# Substitutions in a minibinder against MacB

The target was MacB, the macrolide export ATP-binding/permease protein of Enterobacterales.

Target sequence: MINLHIREKKFRDKTILIDTSMEIMEGGFYIITGPSGVGKSSLLNIIGLLDGDFFGDYIFYGEKICSCDRNKMQELRRLYFGYVFQDSLINERQDLTRNTLCSVEYSKQKDKKKNVDQLLSMVGLHFKNGCSSVLSGGEKQRLALARALIKQPKILLADEPTASLDRENKKVIMNILNSFNNDGGTIIMVTHDFELITNNMEVITLNNC

Starting binder sequence: MAEEIKEFLEEQIKNPSLSSDFRLKLFTGYDQISEDLTKEEKVQILEDLMPPDFLYDEEYKEIAEGLIELKEKVENS

In silico complex, binder last:
């Protein structure tokens, strides 16, 4: 599904990734690990089409991707990718339904609205209505996961999705991720929590150069 | 008006000081904006992008002010 070769990635004239290659297979569960500051989040952003500023080749289903094609990048992000990052950035002045739908292309939000209650229940927010300001940090992260999933992505990118969570909330998030993967979804996750890694996951370790 | 909104969002997305989470939020708005949207739809997207209610960081405050300014321009166009 994805073949990526990064010859060089710079940040403020400093090389942060060099000669980094990945092959992502459909339905895989991949864990990116490595030292702090080694470029894990930068790699995830490149994979997720959130950062096209690198030297290398990105091949998506056999087609070479060019970040210069803004319309193509926009289409791929809408259709294929869901994102869950450590800081959920839920809009606390809006309700759960609005926070869930904001990731969906506007023309399709009316149709997706009928699926929201079922999805919120699936992430453990069943029977919770009202402003998102009343949610705990773990509940906000579950809402962010619903926001990512309502699009029905094929690829889910997770950057430290459990880092700020207690053990019980980590378990809830991981169960949802495993369910998505068991249904054929592809996951690429950055985590420092080695307890989360199981035999069905492929670990990709980045090293300082 | 849609192009002006996209240009503002692209400028903010290029800021290396933004968190990946906030960059993603801006991308969600960028990916939705088009000339085919109504005024009300454009306003809703801009409202969806607003930072948290308590703006303690100067970068978030500047972005919020820019979003409010764009929203006012859309409403008055």
């Amino acid at each position: 599904m994805i073949n990526l070769h990064i010859r060089e990635k710079k940040f403020r004239d400093k090389t942060i990734l060099i000669d980094t290659s990945m092959e992502i297979m459909e339905g895989g569960f991949y864990i990116i690990t490595g030292p702090s500051g080694v470029g894990k989040s930068s790699l995830l952003n490149i994979i997720g089409l959130l950062d096209g500023d690198f030297f290398g080749d990105y091949i998506f289903y056999g087609e070479k991707i060019c970040s210069c094609d803004r319309n193509k990048m926009q289409e791929l992000r809408r259709l294929y990718f869901g994102y869950v990052f450590q800081d959920s950035l839920i809009n606390e002045r809006q309700d759960l339904t609005r926070n869930t739908l904001c990731s969906v292309e506007y023309s399709k939000q009316k149709d997706k609205k009928k699926n929201v209650d079922q999805l919120l229940s699936m992430v453990g927010l069943h029977f919770k209505n009202g402003c998102s300001s009343v949610l705990s940090g773990g509940e906000k992260q579950r809402l962010a996961l619903a926001r990512a999933l309502i699009k029905q992505p094929k690829i889910l990118l997770a950057d430290e999705p459990t880092a700020s969570l207690d053990r019980e909330n980590k378990k809830v998030i991981m169960n949802i991720l495993n369910s998505f993967n068991n249904d054929g979804g592809t996951i690429i996750m950055v985590t420092h929590d080695f307890e989360l890694i199981t035999n069905n996951m492929e670990v990709i370790t980045l090293n300082n150069c | 008006m849609a192009e002006e909104i996209k240009e503002f969002l692209e400028e903010q997305i290029k800021n290396p000081s933004l968190s990946s989470d906030f960059r993603l939020k801006l991308f969600t708005g960028y990916d939705q904006i088009s000339e085919d949207l109504t005024k009300e739809e454009k306003v809703q997207i801009l409202e969806d992008l607003m930072p948290p209610d308590f703006l303690y960081d100067e970068e978030y405050k500047e972005i919020a002010e820019g979003l409010i300014e764009l929203k006012e321009k859309v409403e008055n166009s």

All structures and effects described here were computed from predicted models of the binding interface, and none was measured.

1. D21A made the modelled interaction stronger, and this mutant became the current lead. Asp21, in the binder's second helix, had lain against the target's Phe85, Asp87 and Leu89, hydrogen bonding to the Asp87 backbone but also bringing two negative charges together. Alanine gave up the bond and kept the packing, so relief of charge repulsion in a partly hydrophobic patch probably explained the gain. The binder's Arg23 also came into contact with target Leu50.

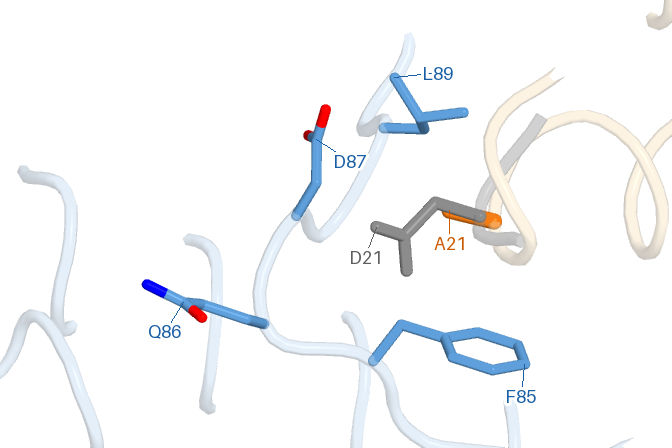
D21A beside target Phe85, Gln86, Asp87 and Leu89, with the old side chain in gray, the new one in orange and target residues in blue. The close-ups each come from a single predicted structure, whose polar contacts are dashed; the text counts only contacts that most of the models share.

2. D31F lowered predicted affinity sharply and was not kept. In the current lead, Asp31 of helix 2 formed a salt bridge with target Arg77, rested against target Gln74 and hydrogen bonded to it through the binder backbone. The mutant could not be placed reliably on MacB, so its contacts were unknown. A bulky, uncharged ring was presumably a poor match for this polar site.

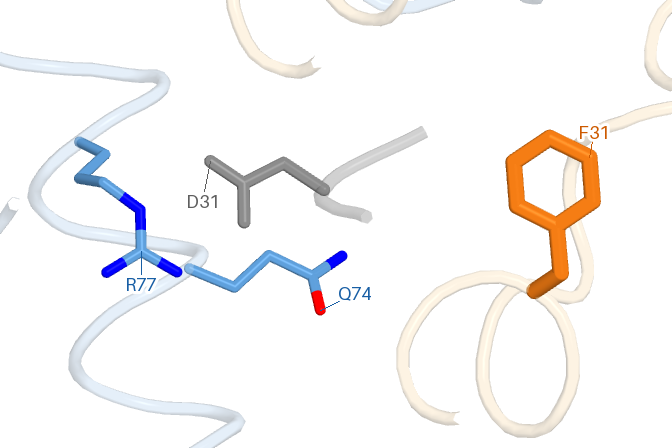
D31F overlaid on the earlier design's pose, with target Gln74 and Arg77.

3. With P51I, predicted affinity was higher, and the substitution was carried forward. Pro51, in a binder loop, had made no consistent contact with the target, whereas isoleucine reached the target's Leu89 and Asn91. The added nonpolar packing apparently outweighed two new like-charge pairings, binder Lys25 near target Arg147 and binder Asp53 near target Asp87.

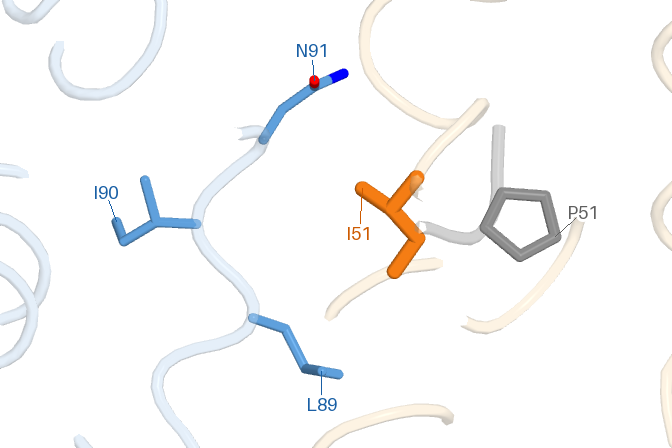
P51I with target Leu89, Ile90 and Asn91.

4. E10A left the modelled interaction essentially unchanged and was not adopted. Glu10, in the binder's first helix, had lain against target Arg70 and formed a salt bridge with it, while alanine only grazed it. Binder Glu3 also lost its bridge to Arg70, and binder Asp48 gained contact with target Cys102. The charge pairs at Arg70 seemed to contribute little.

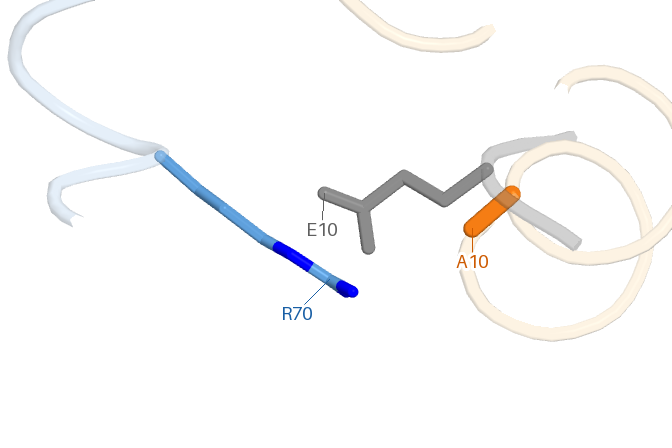
E10A with target Arg70.

5. E10F made no appreciable difference to predicted affinity, so the current lead kept Glu10. The ring still rested on target Arg70, and binder Glu7 formed a salt bridge to that arginine as those from Glu3 and Glu10 disappeared, along with a hydrogen bond from binder Tyr30. Arg70 appeared to accept several arrangements about equally.

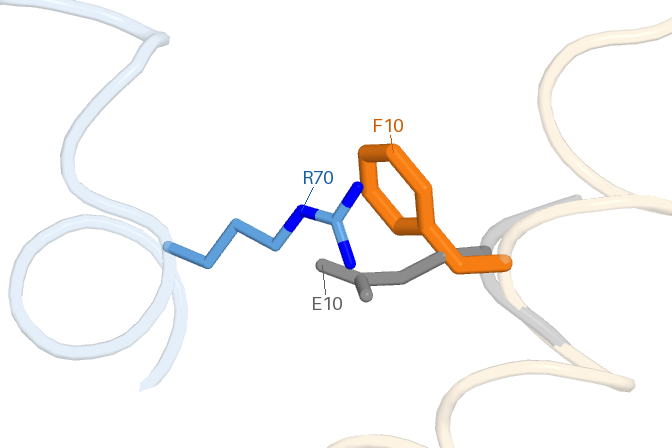
E10F with target Arg70.

6. S20A+S34N+D53K weakened the modelled interaction and was set aside. In helix 2, Ala20 still touched target Phe85 but lacked the hydroxyl for serine's hydrogen bond to target Asn45. In a binder loop, Asn34 lost serine's contact with target Glu105, and binder Pro16 also parted from target Phe11. Lys53 removed the like-charge pairing with target Asp87 but found no lasting partner. The lost contacts plausibly caused the decline, though no single substitution could be blamed.

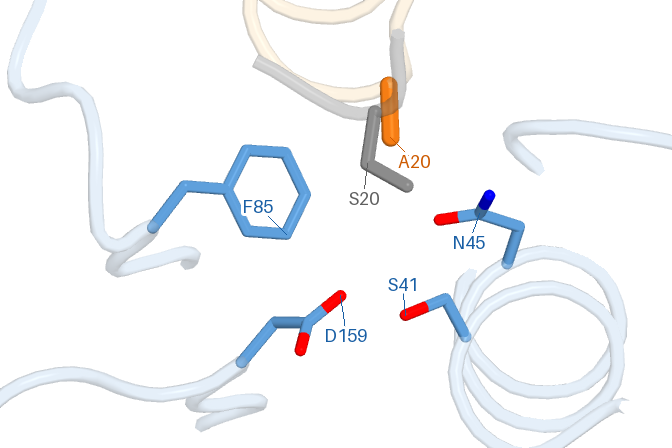
S20A with target Ser41, Asn45, Phe85 and Asp159.

7. L24A+D53E raised predicted affinity and became the current lead. Ala24 in helix 2 kept leucine's contacts with target Tyr83 and Phe85 and added target Leu50. Glu53 in helix 4 lay against target Leu89, without aspartate's close approach to target Asp87. Binder Asp31 and Asp48 also gained packing with target Arg78 and Cys102, respectively. Closer seating of helix 2, reduced repulsion or both could have been responsible.

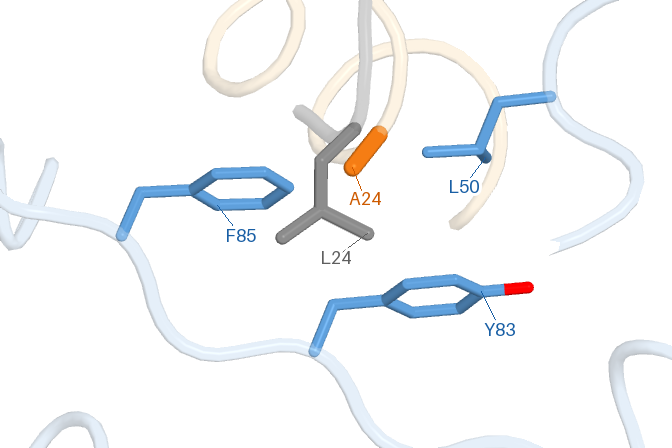
L24A with target Leu50, Tyr83 and Phe85.

8. For A24V+E41S, predicted affinity was lower, and neither substitution was kept. Binder Val24 met the same target residues as alanine (Leu50, Tyr83 and Phe85), and Ser41 in helix 3 still touched target Tyr106. Binder Asp31 lost its packing with target Arg78, while binder Gln32 gained a hydrogen bond to the Tyr106 backbone. These shifts offered no clear explanation, although both new residues generally favor helices less than those they replaced.

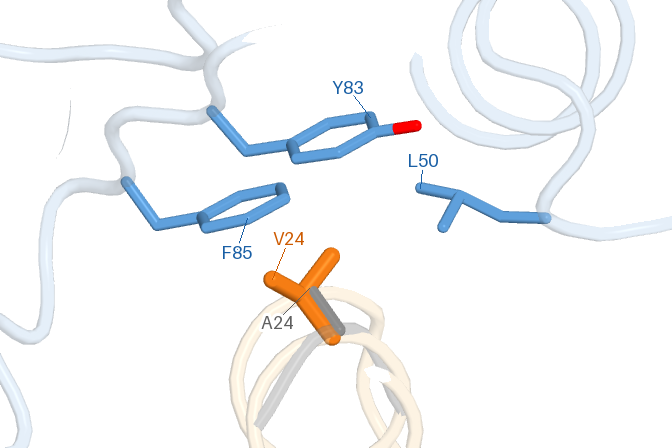
A24V with target Leu50, Tyr83 and Phe85.

9. S17D was neutral for the modelled interaction and was not carried forward. The hydrogen bond from this binder loop position to target Arg12 became a salt bridge. Pairing charges also means stripping water from them, which may have cancelled any added attraction.

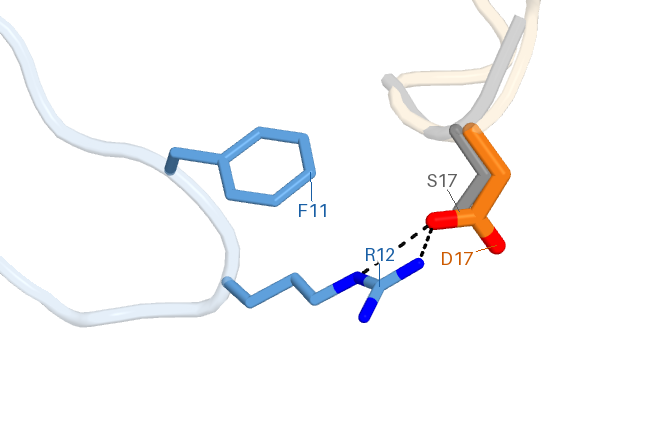
S17D with target Phe11 and Arg12.

10. After E47G, predicted affinity stayed about level, and the current lead stood. Position 47, in binder helix 3, hydrogen bonded to target Asn91 through its backbone, which probably explained why the side chain was dispensable. The backbones of binder Asp48 and Met50 also bonded to Asn91, with no net benefit.

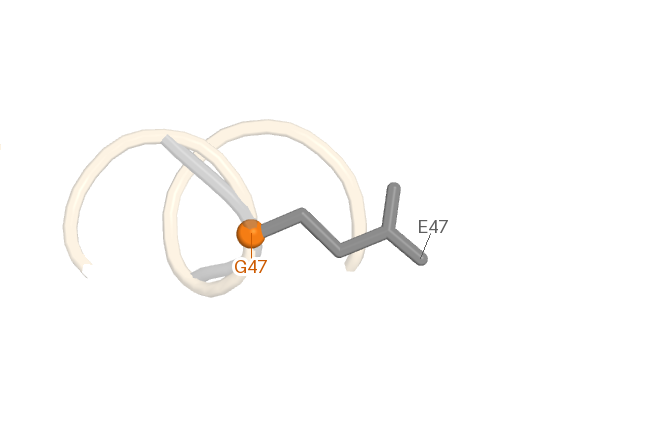
E47G in the binder, with no target residue near enough to be drawn.

11. A21S+A24Q+Y30F gave a modelled interaction comparable to the current lead's and was not retained. All three substitutions lay in helix 2. Ser21 still touched target Phe85 and Leu89, and Gln24 still touched target Leu50, Tyr83 and Phe85. Tyr30 had only skimmed the target, whereas the Phe30 backbone hydrogen bonded to target Gln74. The tolerance of glutamine suggested that position 24 did not strictly require a small residue.

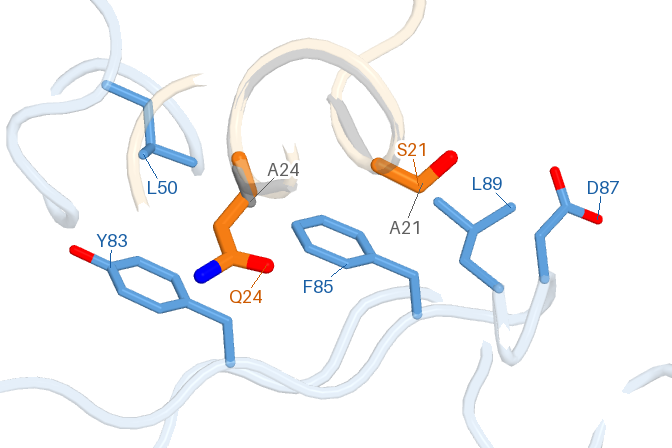
A24Q and A21S with target Leu50, Tyr83, Phe85, Asp87 and Leu89.

12. T28S+E47D hardly moved predicted affinity, and the current lead was unchanged. Ser28 in helix 2 made the same marginal contact with target Cys102 as threonine, and binder Asp47 preserved the backbone hydrogen bond to target Asn91. Neither of the shortened side chains seemed to have done much at the interface.

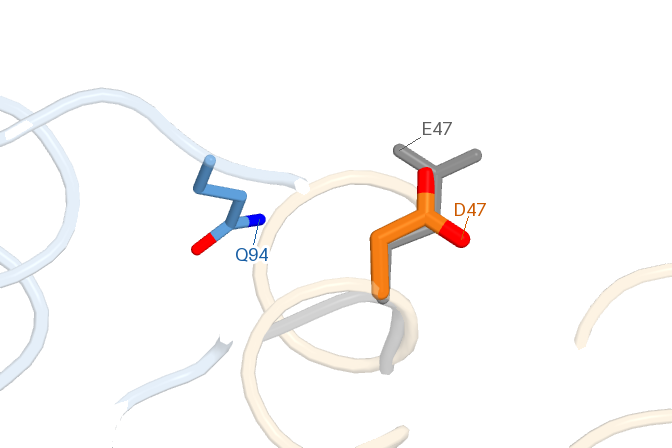
E47D with target Gln94.

13. F27L+D31T made the modelled interaction much weaker and was dropped. In helix 2, Phe27 had spanned target Leu50 and Arg77, but leucine reached only Arg77. Binder Thr31 hydrogen bonded to target Gln74 and touched target Arg78, Val104 and Glu105, yet the salt bridge to Arg77 was gone. Binder Lys6 also lost its bond to Gln74. Together with D31F, this pointed to the importance of the Asp31 charge, although the missing ring at position 27 may have shared the blame.

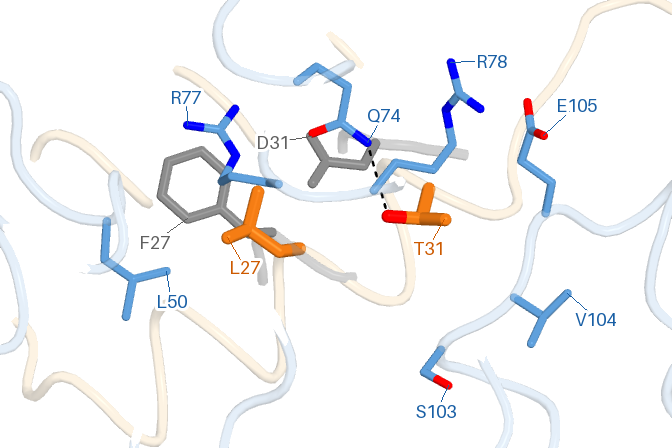
D31T and F27L with target Leu50, Gln74, Arg77, Arg78, Val104 and Glu105.

14. K6R+Q32F+E47N produced no real change in predicted affinity and was not adopted. Binder Gln32, in helix 2, had hydrogen bonded to target Gln109 and the backbone of target Cys102. Phenylalanine instead lay across target Arg78, Ser103, Val104 and Glu105, possibly an even trade of polar bonds for packing. Arg6 in helix 1 lost lysine's bond to target Gln74. Binder Asn47 kept the backbone bond to target Asn91, and binder Met50 added its own.

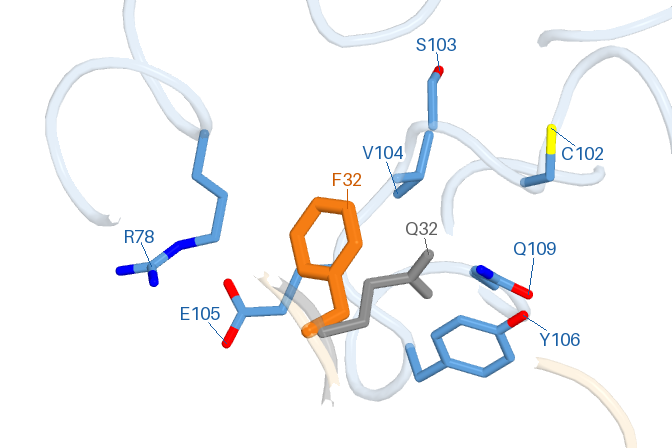
Q32F with target Arg78, Cys102 through Tyr106, and Gln109.

15. With L55E, the modelled interaction held steady, so the current lead kept Leu55. This helix 4 leucine had only brushed target Arg93, while glutamate formed a salt bridge with it, and the binder's Met50 backbone bonded to target Asn91. As with S17D, a new charge pair brought no evident gain, perhaps because water competed for it.

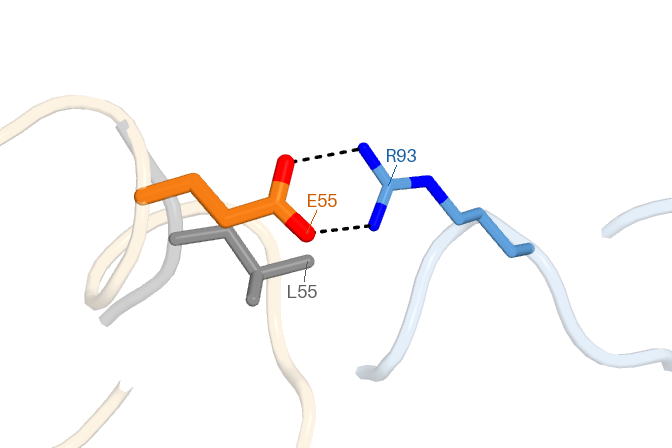
L55E with target Arg93.

16. E41I+I45L left predicted affinity about where it was and was not kept. Both helix 3 positions lay against target Tyr106 before and after, suggesting that its ring accepted varied aliphatic surfaces. Binder Gln32 exchanged its hydrogen bonds with target Cys102 and Gln109 for packing against Tyr106 and a bond to that residue's backbone. At target Gln74, binder Tyr30 gained contact as binder Asp31 lost its backbone bond.

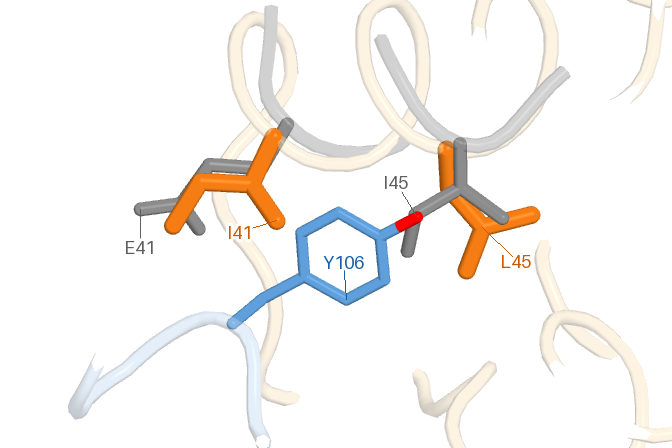
E41I and I45L with target Tyr106.

17. K6N+R23L neither strengthened nor weakened the modelled interaction appreciably, and the current lead remained. Arg23 in helix 2 had touched target Leu50 and formed a salt bridge with target Asp51, whereas leucine scarcely reached the target. Binder Lys6 and Asp31 had hydrogen bonded to target Gln74, and binder Ser17 to target Arg12, and these bonds were lost too. New contacts from binder Tyr30 to target Arg70 and Gln74, and from binder Gln32 to target Tyr106, may have compensated.

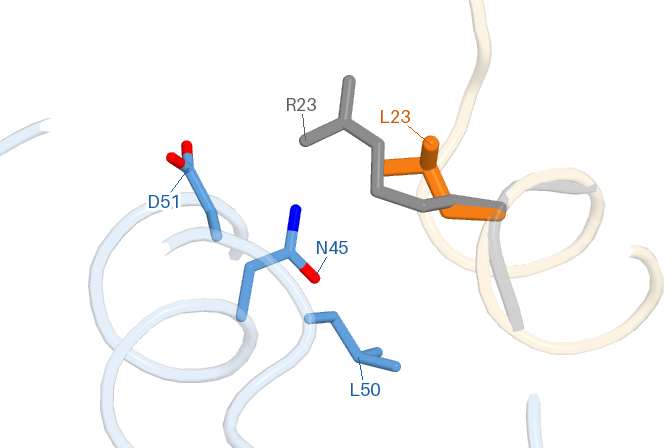
R23L with target Asn45, Leu50 and Asp51.

18. E47I+Y56D+A64G gave higher predicted affinity and became the current lead. Binder Ile47 kept the backbone bond to target Asn91, Asp56 in helix 4 lost tyrosine's hydrogen bond to target Arg93, and position 64 in helix 5 had no stable target contact either way. Target Leu89 now met binder Lys25 instead of Ala21. Target Gln74 gained packing and a backbone hydrogen bond from binder Tyr30, while losing its bonds to binder Lys6 and Asp31. These contacts did not clearly explain the gain, and no substitution could be credited alone.

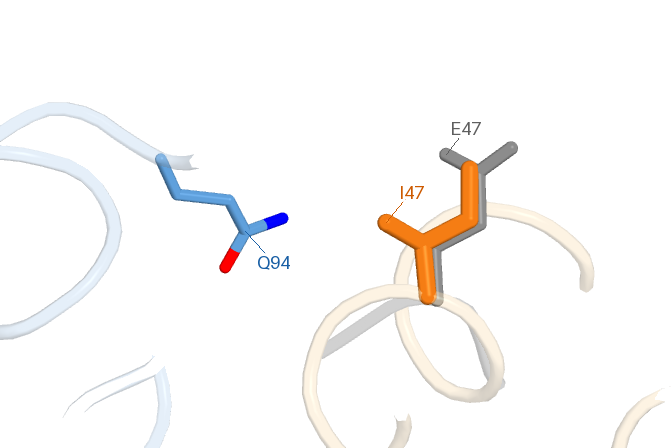
E47I with target Gln94.

Mutant 18 was the best design overall. It carried D21A+L24A+E47I+P51I+D53E+Y56D+A64G, its interface was modelled with confidence, and its predicted affinity was far higher than that of the starting binder.

Final binder sequence: MAEEIKEFLEEQIKNPSLSSAFRAKLFTGYDQISEDLTKEEKVQILIDLMIPEFLDDEEYKEIGEGLIELKEKVENS

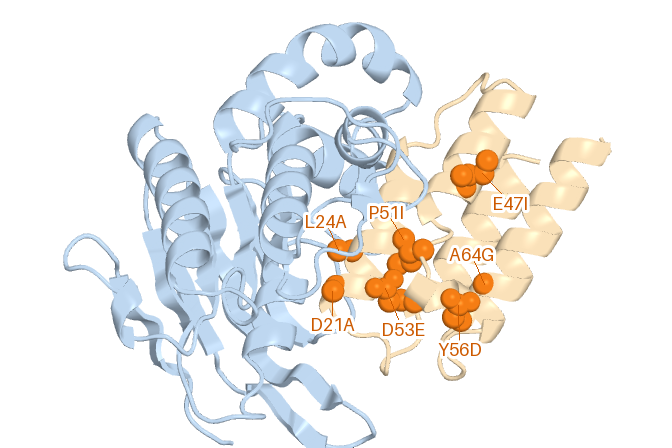
The whole final complex, with the target in pale blue, the binder in pale orange and side chains that differ from the start as orange spheres.

The predictions favored a binder whose second helix presented uncharged side chains to the target's Leu50, Tyr83, Phe85 and Leu89, and an acidic one to target Arg77. Alanine suited binder positions 21 and 24, with serine and glutamine, respectively, tolerated in one combination. Asp31 appeared the most important to preserve, since both mutants lacking it had much lower predicted affinity. The ring of Phe27 and the hydroxyl of Ser20 also looked worth keeping, although neither was tested alone.

Outside that helix, the predictions favored hydrophobic isoleucine at binder position 51, against target Leu89 and Asn91, and the best design placed Glu53 against Leu89 as well. Binder positions 41, 44 and 45 covered target Tyr106, and binder Asp48 paired with target Arg98, though positions 44 and 48 were never varied. Position 47 made contact through its backbone and accepted diverse side chains.

The models argued against an aspartate at binder position 21, next to target Asp87, and less certainly against valine at 24 combined with serine at 41. Adding or removing salt bridges to target Arg12, Arg70 or Arg93 changed predicted affinity little, so the location of a charge pair seemed to matter more than its mere presence.